# Mutating a nanobody against a Capnocytophaga MerR family regulator

The target was a MerR family transcriptional regulator from Capnocytophaga, possibly a single domain of it. The site was mostly helical, mixing hydrophobic and charged side chains.

Target sequence: MEERISKEEIIRLYNIEVSFFNDLVSSGLIQTEVINNTTYLHYDQLSAFERFTNWHYDLEVNMAGLEIIHHLLEQIEALKR

Starting nanobody (VHH): EVQLVESGGGLVQAGGSLRLSCAASGFTSSLPLMDWYRQAPGKQRVVVASIFETGVTLYSNSVKGRFTISRDNAKNTVYLQMNSLKPEDTAVYYCAAFRVGASSSDFDYWGQGTQVTVSS

Structure prediction before any mutation:
């Protein structure tokens, strides 16, 4: 069984804006695959996708804020090593 | 193994207060981000408060001014002080912890949830 979900199904299940999904991909916050002209999110990206979606819609963090938060968290984790 | 365990839920009358705790175990270093989520009957789970290991906090508009998230990094424990409770706060409350991986892989950890019921 393939462990991935289509972009169309994600948009429907999570009731999000297509532009938001596209922004997450173009900013590099989530990774996708294109297979036969269909965009897929692998299940190992789903928790990251859900976190960004929750912060955006529930806590009102805009795309710039998400990018800054993610970058800083990566830097913090790198410094702890 | 890594575990998050919530406690402190219960039944309370509107206007009352509860304090939730989430104890994290099995982690080798402090968690950069810990959240409280809630899921009301028939609704999707939503985040209500986030706290960074630095102490910076974020709140949803529905709980600002009434709920306070805090953490004790030495104990790997996060708290949610819930004041001025309303019936609409009735939900299962979940603690979550997040860590960002090197190659955009994230690590998510979730507790089992604790029920909060606010009667009118």
């Amino acid at each position: 069984m393939e462990e991935r979900i289509s972009k169309e199904e994600i948009i429907r299940l999570y009731n999000i804006e297509v532009s938001f999904f596209n922004d997450l991909v173009s900013s590099g916050l989530i990774q996708t695959e294109v297979i036969n002209n269909t965009t897929y999110l692998h299940y190992d990206q789903l928790s990251a996708f859900e976190r960004f979606t929750n912060w955006h819609y529930d806590l009102e963090v805009n795309m710039a804020g998400l990018e800054i938060i993610h970058h800083l968290l990566e830097q913090i984790e790198a410094l702890k090593r | 193994e890594v575990q998050l365990v919530e406690s402190g839920g219960g039944l309370v009358q509107a206007g009352g207060s509860l304090r939730l705790s989430c104890a994290a175990s099995g982690f080798t270093s402090s968690l950069p981000l810990m959240d409280w989520y809630r899921q009301a009957p028939g609704k999707q789970r939503v985040v209500v408060a986030s706290i960074f290991e630095t102490g910076v906090t974020l709140y949803s508009n529905s709980v600002k001014g009434r709920f306070t998230i805090s953490r004790d990094n030495a104990k790997n424990t996060v708290y949610l002080q819930m004041n001025s409770l309303k019936p609409e706060d009735t939900a299962v409350y979940y603690c979550a912890a997040f860590r960002v991986g090197a190659s955009s892989s994230d690590f998510d950890y979730w507790g089992q949830g604790t029920q909060v019921t606010v009667s009118s």

All structures and mutation effects came from computational prediction, with nothing measured. Numbering is sequential along each chain, and residues belong to the nanobody unless labelled as the target's.

## CDR1 and CDR3 along the target helices

Round 1, D35L/R99K/S104H, was predicted to diminish binding. R99 had formed a salt bridge with target E77, while D35 had grazed target W55 and S104 target Q31 and Q45. The variant could not be placed reliably, leaving the cause unclear.

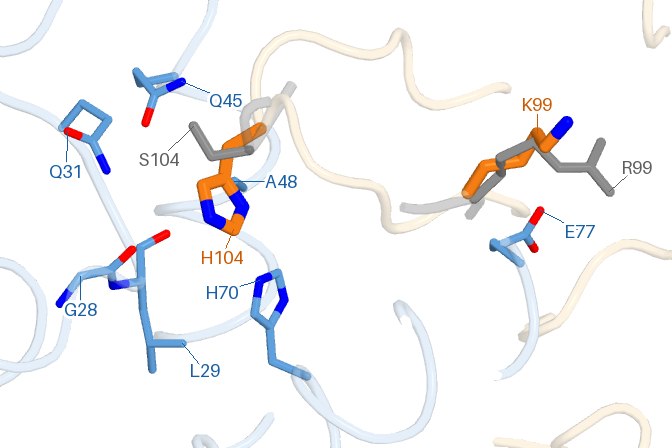
S104H and R99K overlaid on the earlier pose near target Q31, Q45 and E77, with old side chains gray, new ones orange and target residues blue. In every panel, a dashed line is a polar contact in that particular model; the text counts only contacts that most of the models share.

In round 2, L33P boosted predicted binding and was kept. Leucine had rested against target W55, whereas proline met target L73. D35 gained a hydrogen bond to target W55, and F52 lost contact with target L73. The compact proline may have let the aspartate reach the indole NH.

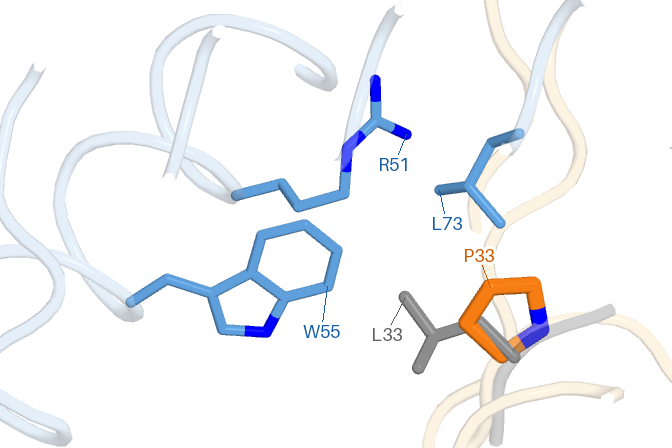
L33P beside target R51, W55 and L73.

Round 3 tried P33L/V100F/D108L, which diminished modelled binding. In the parent sequence, P33 and V100 had both touched target L73, and D108 had hydrogen-bonded to target S47. No dependable pose emerged. Leucine could not supply that bond, and phenylalanine may have crowded the helix.

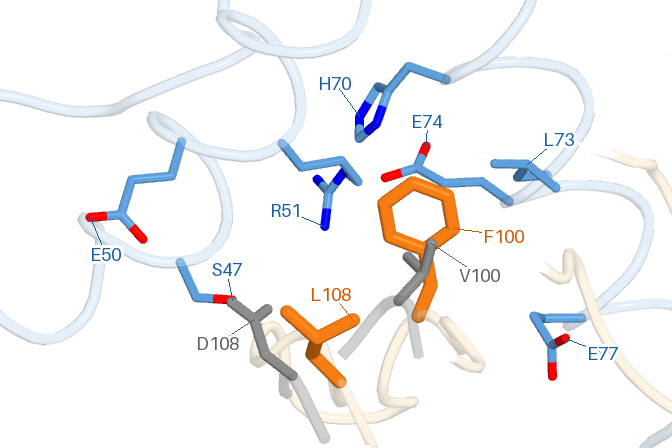
V100F and D108L near target S47, L73 and E74.

V100I/A102P/D106E, in round 4, was predicted to boost binding and became the parent sequence. I100 kept valine's contacts with target L73 and E74 and added target H70. E106 preserved the salt bridge to target R51 and hydrogen-bonded to target H70, suggesting that extra reach helped at both positions. P102 only brushed target E77. Elsewhere, S29 and S104 gained hydrogen bonds to target K80 and E74, respectively. No single mutation could be credited.

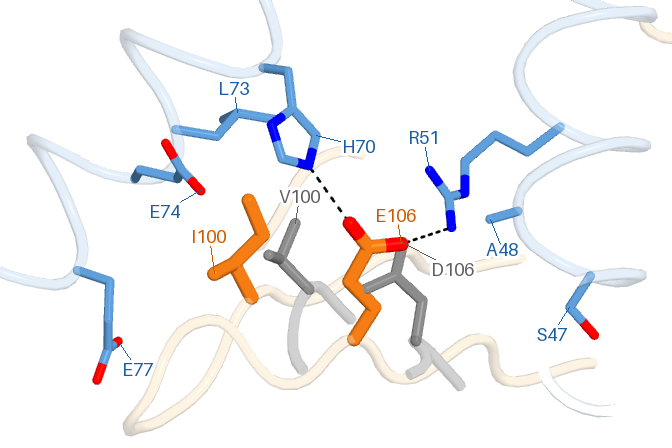
V100I and D106E among target R51, H70, L73 and E74.

Round 5, S29D/L58I/G101Y, sharply diminished predicted binding. S29 had bonded to target K80, L58 had lain against target L59, and G101 had skimmed target E77. With no trustworthy new pose, crowding by tyrosine was only one possible explanation.

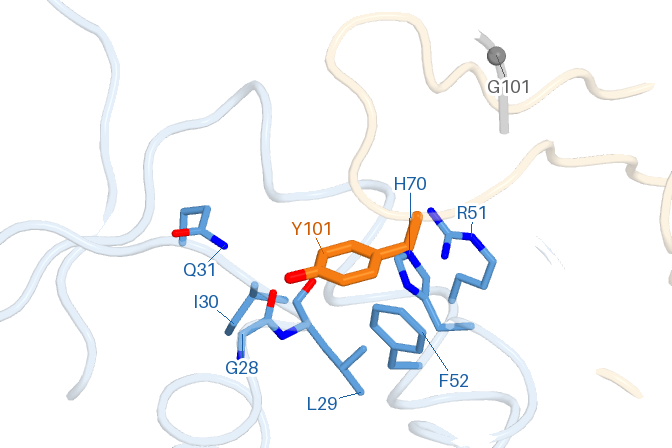
G101Y overlaid on the earlier pose near target Q31, R51 and H70.

## The CDR3 loop and its neighbours

For S29G/F98Y/D108S in round 6, computed binding was greatly diminished. Glycine removed the hydrogen bond to target K80, and S108 traded a salt bridge with target R51 for a hydrogen bond to target S47. F98 had touched target R51, W55 and L73, but Y98 reached only the arginine. Any of these losses could have mattered.

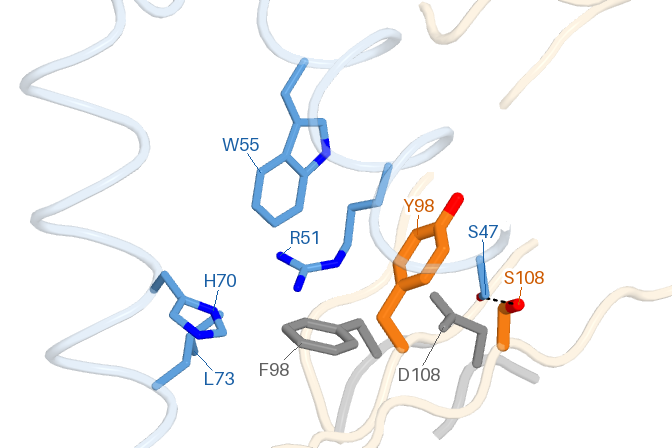
F98Y and D108S near target S47, R51, W55 and L73.

Round 7 brought F98D/G101Y/E106M and strongly diminished predicted binding. The variant had no reliable placement. It lacked both the ring that had spanned three target residues and an acid that had paired with target R51, plausibly costly removals.

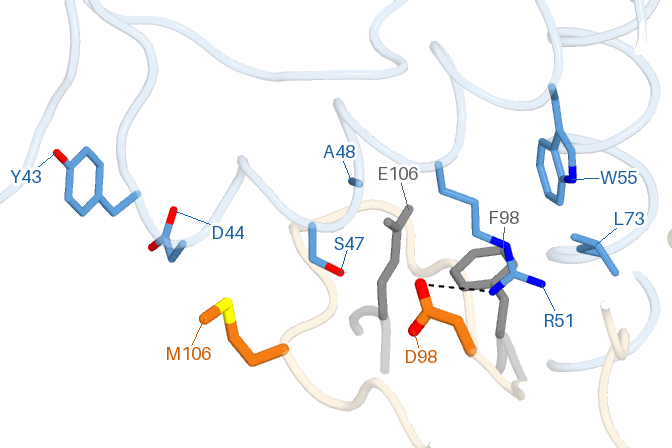
F98D and E106M near target R51, W55 and L73.

G101P alone, in round 8, was predicted to diminish binding severely. Where glycine had skimmed target E77, proline pressed against target H70 and E74. The pose shifted, breaking the hydrogen bonds from S29 and D35 and separating F98 from target L73. The loop probably needed glycine's small size or backbone freedom.

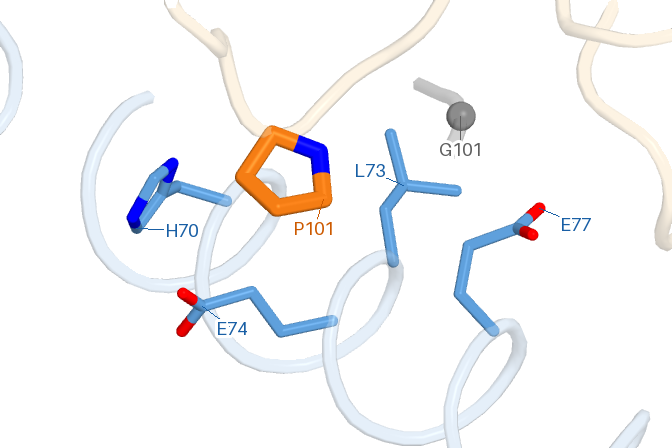
G101P near target H70, E74 and E77, with the old binder overlaid on the new pose.

Round 9 combined P33L/L58I/F98Y, which boosted modelled binding and was carried forward. Position 33 moved from target L73 back to target W55, and I58 retained the contact with target L59. Y98 kept all three of phenylalanine's partners and added a hydrogen bond to target R51. In the framework, a backbone hydrogen bond between R45 and target N54 replaced the bond from Y37. Each mutation had appeared in a losing combination, so context evidently mattered.

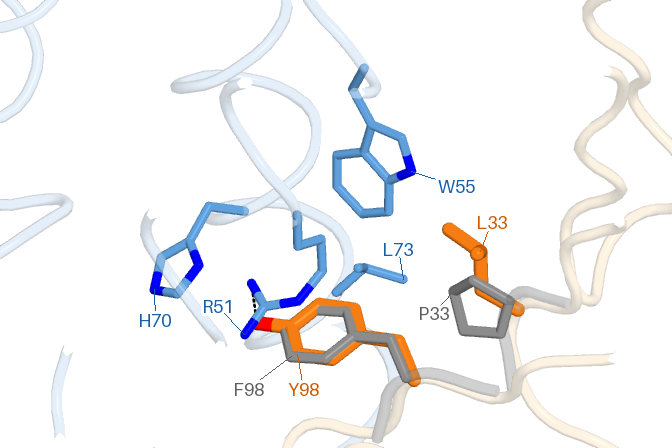
F98Y and P33L beside target R51, W55 and L73.

## Around target R51, W55 and L59

In round 10, S29R/L33D/I58N greatly diminished predicted binding. The nanobody adopted a different pose, with D33 near target T38, N58 against target V18, and R29 without a steady partner. Polar replacements at 33 and 58 probably suited target W55 and L59 poorly.

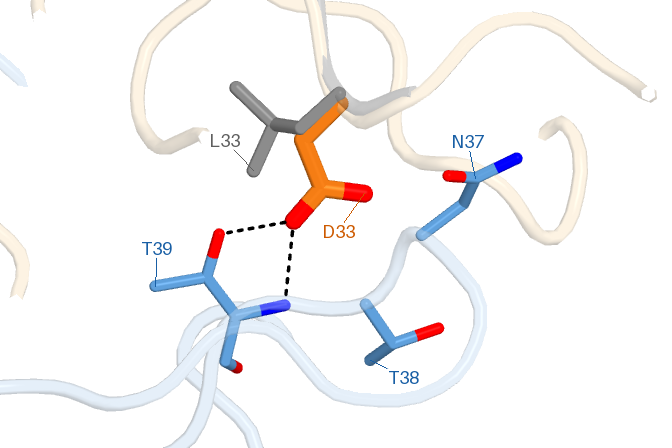
L33D near target N37, T38 and T39, with the old binder overlaid on the new pose.

Round 11, S29T/Y98L/D108S, was expected to diminish binding. T29 grazed target K80 as serine had. L98 kept only its packing against target R51, and S108 again exchanged the salt bridge for a bond to target S47. D35 also lost its bond to target W55. Leucine apparently covered less of this patch than tyrosine.

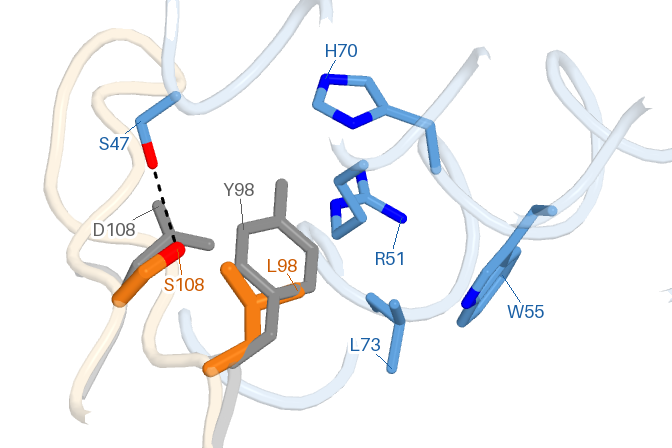
Y98L and D108S near target S47, R51 and W55.

With D35S/Y98D/D108G in round 12, computed binding diminished steeply. The replaced residues had supplied hydrogen bonds to target W55 and R51, aromatic packing and a salt bridge. Removing them together may explain why no credible pose remained.

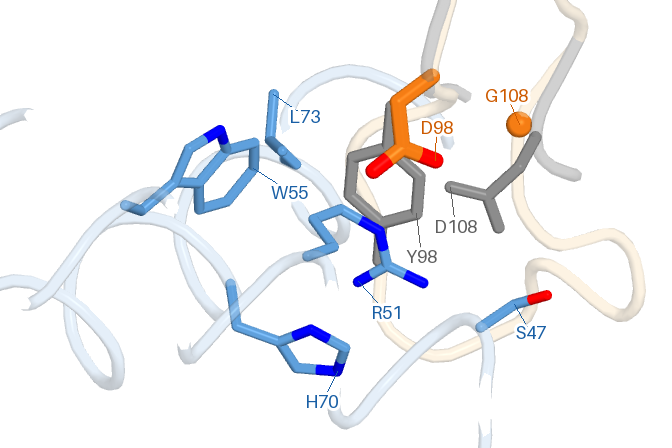
Y98D and D108G overlaid on the earlier pose near target S47, R51 and W55.

E53D/Y98R/S104D, round 13, was predicted to diminish binding heavily. E53 had paired with target K80, Y98 with target R51, and S104 with target E74. The new pose was uncertain, but the old one would have set R98 and D104 beside like charges.

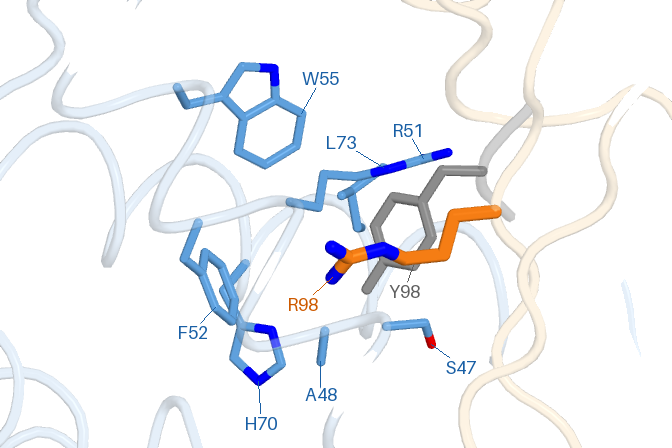
Y98R near target R51, W55 and L73.

## CDR2 and CDR3 side chains

Round 14 introduced V56I/G101P/D108A, and modelled binding was greatly diminished. Position 56 stayed out of steady contact, P101 lost glycine's light touch on target E77, and A108 gave up the salt bridge to target R51. Y98 lost its hydrogen bond too. Given round 8, proline was a likely contributor.

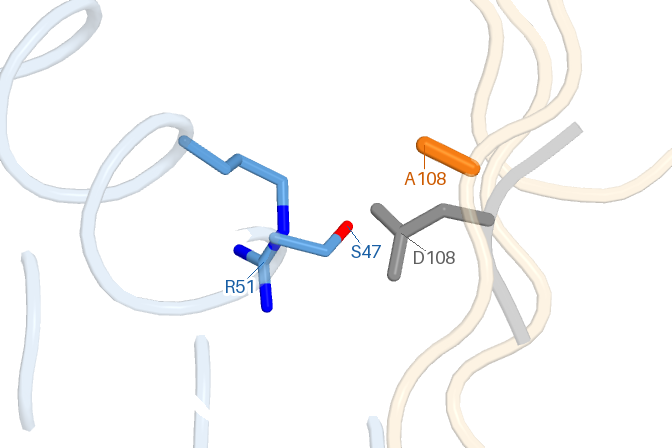
D108A beside target S47 and R51.

In round 15, S29W/I58F/R99K sharply diminished predicted binding. S29 and R99 had made only glancing contacts, while I58 had sat against target L59. The larger rings may not have fitted, though there was no reliable pose to check.

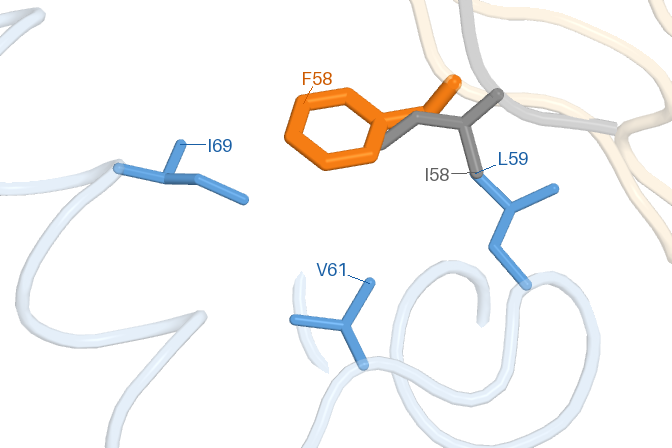
I58F near target L59, V61 and I69.

Round 16, D35V/I100N/D108A, was predicted to diminish binding greatly. The variant could not be placed with confidence. Valine and alanine could not reproduce the aspartates' bonds to target W55 and R51, and asparagine was probably a poor substitute for isoleucine against target L73.

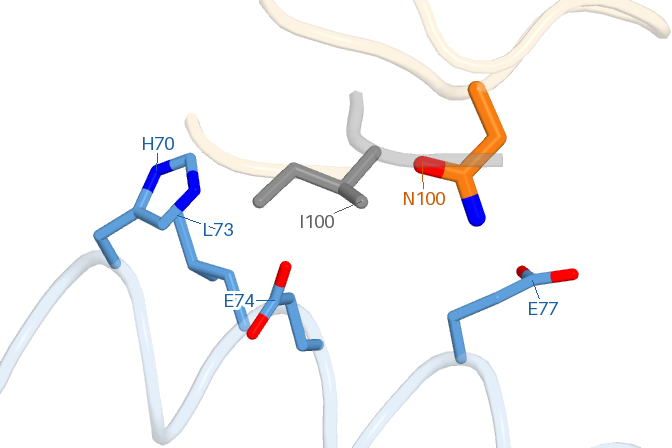
I100N overlaid on the earlier pose near target H70, L73 and E74.

## The whole interface

The best design came from round 9 and differed from the start by L58I/F98Y/V100I/A102P/D106E. It was predicted to bind far better than the start, with moderate confidence in the interface.

Final sequence: EVQLVESGGGLVQAGGSLRLSCAASGFTSSLPLMDWYRQAPGKQRVVVASIFETGVTIYSNSVKGRFTISRDNAKNTVYLQMNSLKPEDTAVYYCAAYRIGPSSSEFDYWGQGTQVTVSS

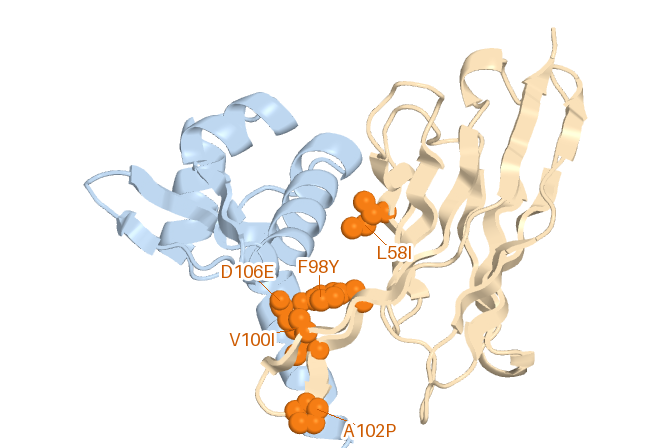
The final complex, with the target pale blue, the binder pale orange and side chains changed from the start as orange spheres.

The predictions favored an aromatic ring at 98 spanning target R51, W55 and L73, backed by aliphatic residues at 100 and 58 and by leucine or proline at 33. Around that core, they favored E106 and D108 facing target R51, D35 bonding to target W55, E53 facing target K80, and neutral S104 beside target E74. Framework residues, including Y37 and R45 to V47, met target N54, D58 and L59 but were never varied.

They disfavored replacing G101, putting charge at 98, removing the acids at 35 or 108, and making the hydrophobic contacts polar or much bulkier. Of those warnings, only G101P rested on an isolated mutation.